A nanobody against a fungal complex I assembly factor

The target is NADH dehydrogenase [ubiquinone] 1 alpha subcomplex assembly factor 3 from leotiomyceta, possibly a single domain of it: MASESTLSALNVLADVAGPSTAIDACLPDGFQLDNGMRITDGDGCLLVDGEVFSWRPWEAGKGGGDSRGGMRAMINEKGQWDVNEEVWGVLKLVWPKPDLLILGLGASVYPISPATRRQINLLGIRIEVQDTRNAAAQFNLLATERGVQEVAAALIPVGWKPKP

The starting binder is a 124-residue nanobody: QVQLVESGGGLVQTGDSLRLSCAASGRTFSLPTTGWFRQAPGKERELVAAIISPIYIIYYADFAKGRFTISRDNAKNMLYLRMSSLKPEDTAVYYCAARTRLLLAFAESYFDYWGQGTQVTVSS

The site combines a target strand running from Glu51 to Trp55, the following Arg56, and a helical surface carrying Glu86, Val87, Val90 and Leu93. The binder's CDR2 lies along the strand, while CDR3 reaches the helix. Both chains are numbered sequentially, with no antibody numbering scheme. All structures and binding outcomes here are predicted, not measured. Each step mutates the best design so far, the incumbent, and is judged against it.

Step 1. In the binder's CDR3, leucine 103 goes to threonine and alanine 107 to glycine; neither has a steady target contact. With these mutations, the binder is predicted to hold the target more firmly, and the variant becomes the incumbent. The new residues make no steady contact either, and binder Asp62 now sits near the like-charged target Glu51, which is hardly favorable. The contacts do not explain the gain.

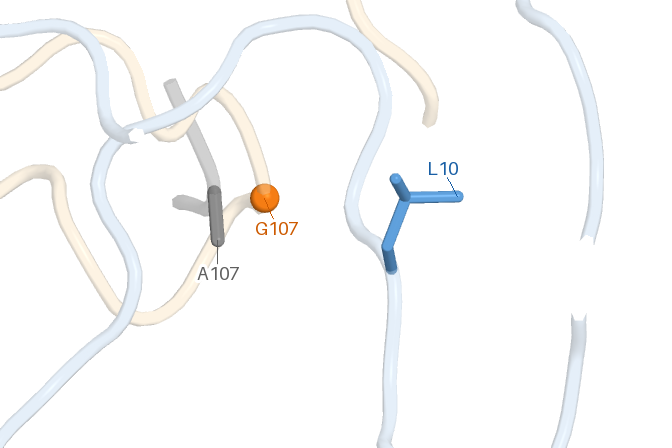
Alanine 107 to glycine near target Leu10, with the old side chain in gray, the new in orange and the target in blue. Dashes in these pictures mark polar contacts in a single prediction; the text counts only contacts that most of the models share.

Step 2. Isoleucine 57, which packs from CDR2 against target Phe53 and Val90, goes to tyrosine. The binder ends up binding far worse in the prediction, and it finds no reliable placement. The space between strand and helix is probably too tight for a phenol ring.

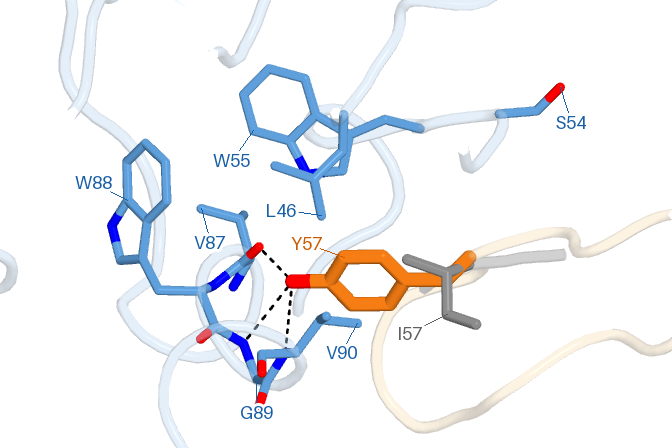
Isoleucine 57 to tyrosine, among target Leu46, Trp55, Val87 and Val90.

Step 3. Isoleucine 55 goes to tyrosine, as does leucine 104. The former rests on target Gly89 from CDR2, the latter on Val90 and Leu93 from CDR3. Introduced into the incumbent, the pair produces a large loss in predicted binding, with no trustworthy docking. Either ring might crowd the helix, but their effects cannot be separated.

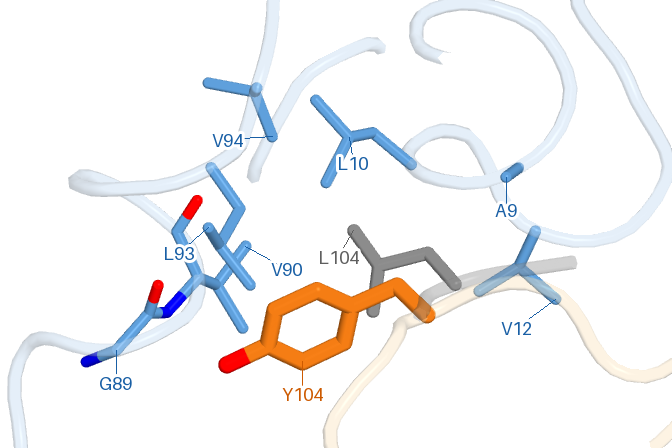
Leucine 104 to tyrosine, with target Val12, Val90, Leu93 and Val94.

Step 4. Proline 54, a CDR2 residue that only grazes target Glu86, goes to asparagine, and leucine 104, on target Val90 and Leu93, goes to phenylalanine. The modelled binder holds the target much less firmly. Both new residues keep the old partners, but the binder shifts: its Tyr56 gains a hydrogen bond to target Glu86, and its Asp62 leaves target Glu51. Those changes look helpful, so the loss may reflect a poorer overall fit caused by either mutation.

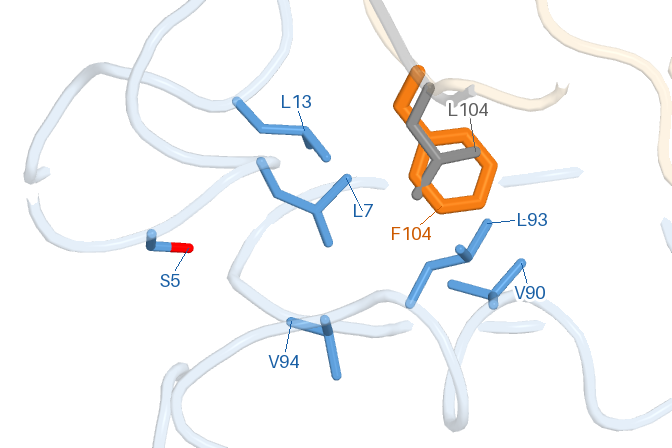
Leucine 104 to phenylalanine, beside target Leu7, Val90, Leu93 and Val94.

Step 5. In CDR2, tyrosine 56 goes to serine and tyrosine 59 to aspartate. Tyr56 pairs its backbone with target Arg56 and lies against Glu59, Ala60, Glu86 and Val87; Tyr59 hydrogen-bonds to target Glu51 and packs against it and Phe53. Predicted binding ends up far worse, and no convincing complex emerges. Losing both rings removes much packing surface, and the aspartate would likely repel target Glu51.

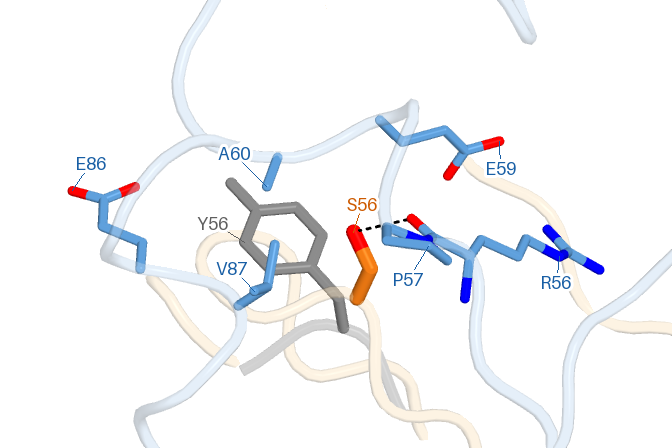
Tyrosine 56 to serine, with target Arg56, Glu59, Ala60, Glu86 and Val87.

Step 6. Isoleucine 57, against target Phe53 and Val90, goes to phenylalanine. This produces a steep loss in computed binding, again without a dependable placement. Since phenylalanine fares as badly as tyrosine, the trouble is probably the ring's bulk rather than the hydroxyl.

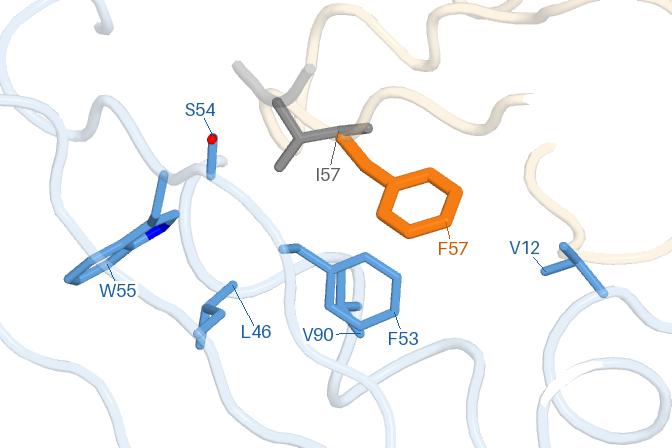
Isoleucine 57 to phenylalanine, among target Leu46, Phe53, Trp55 and Val90.

Step 7. Leucine 104 goes to glycine, removing the side chain that covers target Val90 and Leu93. With this mutation alone, the binder is expected to hold the target far less firmly, and its position becomes uncertain. The leucine appears to be a hydrophobic anchor, though glycine may also loosen the loop.

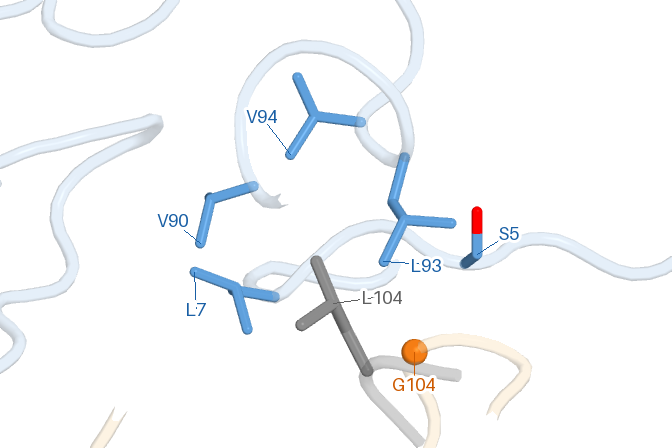
Leucine 104 to glycine, with the variant laid onto the earlier design's pose near target Val90, Leu93 and Val94.

Step 8. Isoleucine 57 goes to valine, shortening the side chain that meets target Phe53 and Val90. The binder ends up binding better in the prediction, and this variant is the new incumbent. Val57 keeps those partners and adds target Trp55. Still branched and hydrophobic but one carbon smaller, it plausibly lets CDR2 settle closer to the strand.

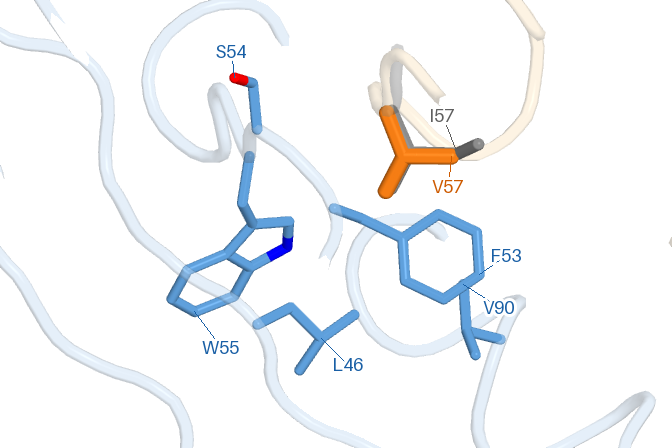
Isoleucine 57 to valine, with target Phe53, Trp55 and Val90.

Step 9. Valine 57, packed against target Phe53, Trp55 and Val90, goes to serine, and isoleucine 58, whose backbone hydrogen-bonds to target Ser54, goes to leucine. Together they produce a large loss in predicted binding, leaving no credible docked arrangement. A small polar group in a hydrophobic recess is the likelier cause, although leucine also has less preference for strand geometry than isoleucine.

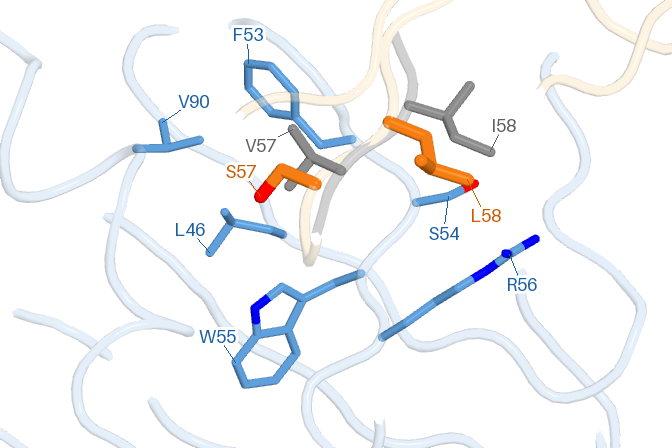
Valine 57 to serine and isoleucine 58 to leucine, near target Phe53, Ser54, Trp55 and Val90.

Step 10. Tyrosine 56 goes to histidine and tyrosine 59 to serine; the first lies between target Arg56 and Val87, the second against Glu51 and Phe53. The modelled binder holds the target much less firmly. His56 keeps the backbone pairing and gains a hydrogen bond to target Glu86, but loses Val87. Ser59 still touches target Phe53 but no longer engages Glu51. The new bond apparently cannot repay what these smaller side chains give up.

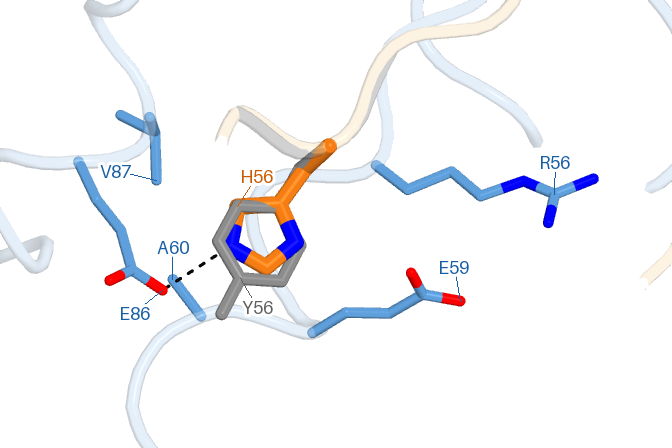
Tyrosine 56 to histidine, with target Arg56, Glu59, Glu86 and Val87.

Step 11. Tyrosine 56, against target Glu59, Ala60, Glu86 and Val87, goes to phenylalanine. The binder is predicted to end up binding about as well as before, so the incumbent stays. Phe56 reproduces that packing and the backbone bond to target Arg56, suggesting that the hydroxyl is dispensable.

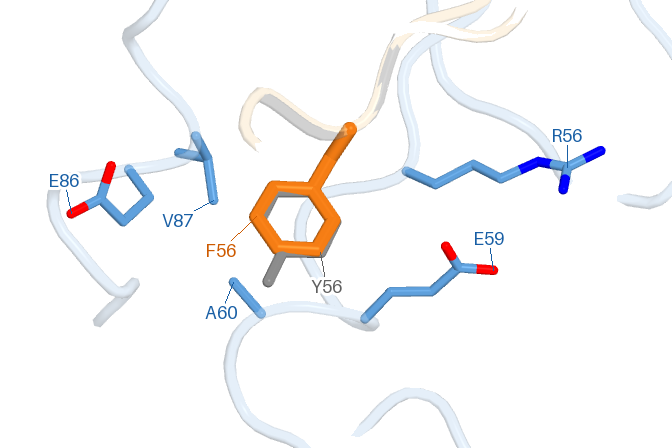
Tyrosine 56 to phenylalanine, beside target Arg56, Ala60, Glu86 and Val87.

Step 12. Proline 54, at the edge of target Glu86, goes to serine, and isoleucine 58, backbone-paired with target Ser54, goes to asparagine. The pair produces a gain in predicted binding and is carried forward. The new serine hardly meets Glu86 either, but Asn58 keeps the pairing and adds a hydrogen bond to target Arg56, while binder Leu104 now reaches target Val94. An amide suits an arginine neighbor, though removing the proline could also relax CDR2, so neither mutation takes sole credit.

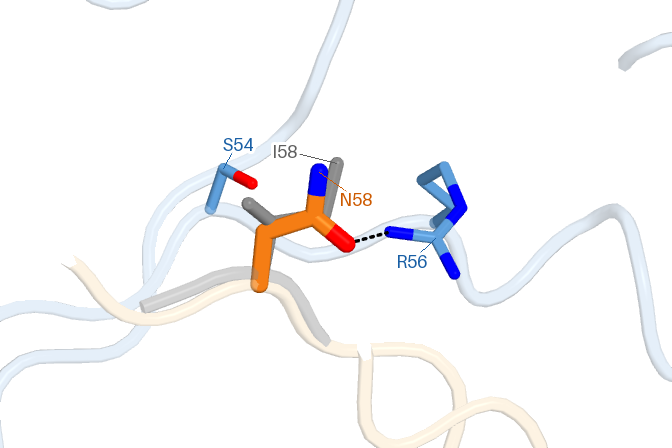
Isoleucine 58 to asparagine, with target Ser54 and Arg56.

Step 13. In CDR3, leucine 102 goes to methionine and leucine 104 to tryptophan. Leu102 rests on target Leu93, and Leu104 on Val90, Leu93 and Val94. With these mutations, the computed hold on the target is far weaker. The binder changes pose: Met102 lies against target Glu51 and Phe53, Trp104 against Trp55, Arg56 and Val87, and both hydrogen-bond to target Ser54. CDR3 has moved onto the strand CDR2 occupied, perhaps because the indole cannot fit the leucine's place.

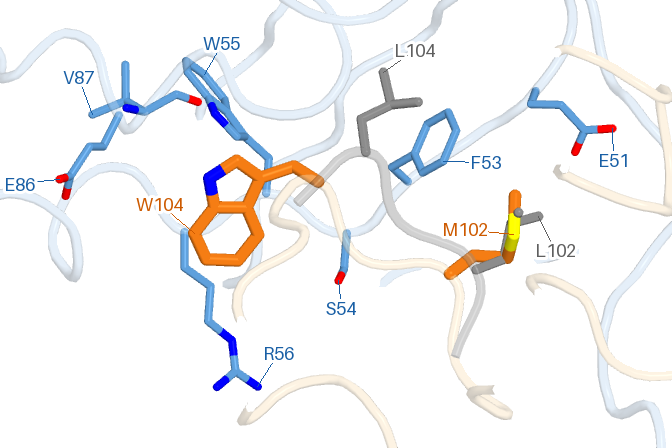
Leucine 104 to tryptophan and leucine 102 to methionine, with the old binder laid onto the new pose near target Phe53, Ser54, Trp55 and Val87.

Step 14. Leucine 102, on target Leu93, goes to phenylalanine, and serine 109, a CDR3 residue with no steady target contact, goes to threonine. Predicted binding ends up far worse. Phe102 still meets Leu93 and Thr109 stays clear, but binder Leu104 loses target Val94. The ring may nudge the loop off the helix, though so small a contact change hardly explains so large a drop.

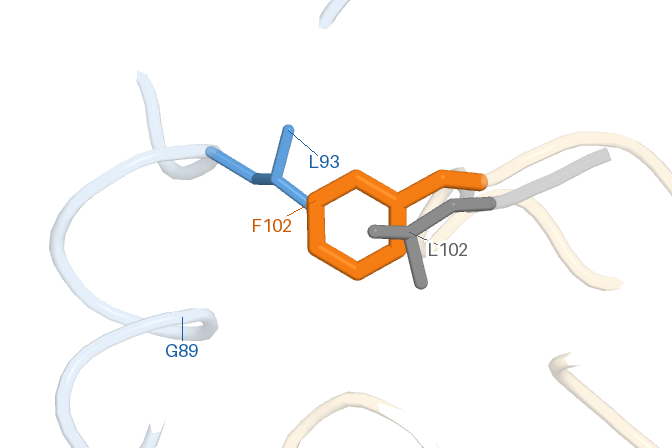
Leucine 102 to phenylalanine, near target Gly89 and Leu93.

Step 15. Tyrosine 56, packed between target Arg56 and Val87, goes to tryptophan, and leucine 104, on target Val90, Leu93 and Val94, goes to valine. This produces a large loss in modelled binding. Trp56 retains the tyrosine's contacts, whereas Val104 keeps only Leu93. The valine's shorter reach is the likelier cause, although the tryptophan is not tested alone.

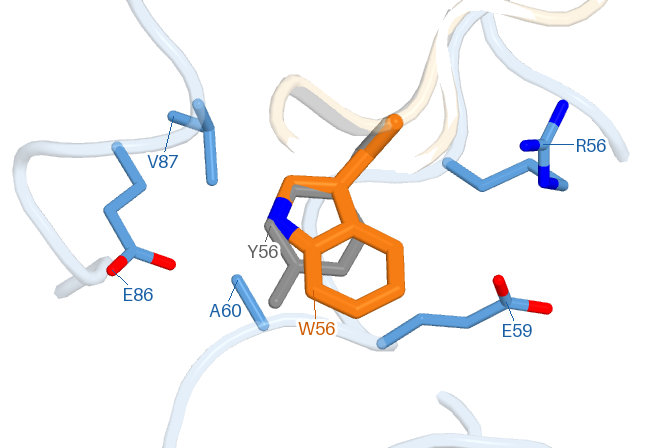
Tyrosine 56 to tryptophan, with target Arg56, Glu59, Ala60, Glu86 and Val87.

The best design is the incumbent from step 12, which differs from the start by Ser54, Val57, Asn58, Thr103 and Gly107. It is predicted to bind far better than the starting nanobody, with a confidently modelled interface.

Its sequence is: QVQLVESGGGLVQTGDSLRLSCAASGRTFSLPTTGWFRQAPGKERELVAAIISSIYVNYYADFAKGRFTISRDNAKNMLYLRMSSLKPEDTAVYYCAARTRLTLAFGESYFDYWGQGTQVTVSS

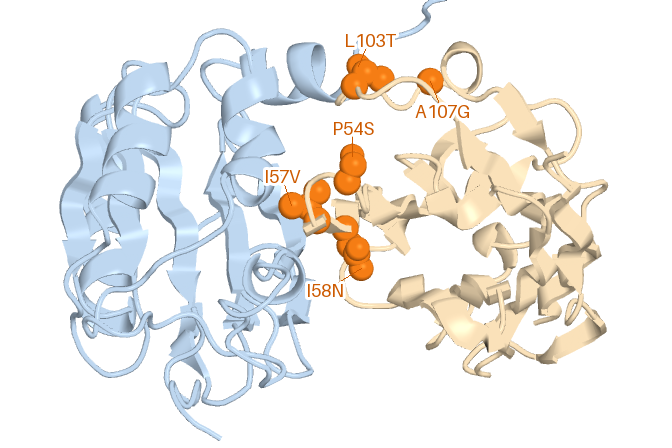
The final complex, with the target in pale blue, the binder in pale orange and the side chains that differ from the start as orange spheres.

The predictions favor a binder whose CDR2 backbone pairs with target Ser54 and Arg56. Binder position 56 wants an aromatic ring reaching target Val87, with tyrosine and phenylalanine about equal. Position 57 wants a compact, branched hydrophobe against target Phe53, Trp55 and Val90, with valine the best tried. Asparagine at 58, hydrogen-bonded to target Arg56, is favored in company with serine at 54. Tyrosine at 59 and framework Lys65 complement target Glu51 through a hydrogen bond and a salt bridge. In CDR3, leucines at 102 and 104 cover the target's Val90, Leu93 and Val94 patch, and threonine 103 with glycine 107 helps for reasons that remain unclear.

The predictions argue most directly against a ring at binder position 57 and against removing the side chain at 104. On the weaker evidence of paired mutations, they also disfavor serine at 57, small polar residues at 56 and 59, and replacing either of those CDR3 leucines. Close-fitting hydrophobic side chains appear to matter more here than added bulk, and a new hydrogen bond seems useful only when that packing survives.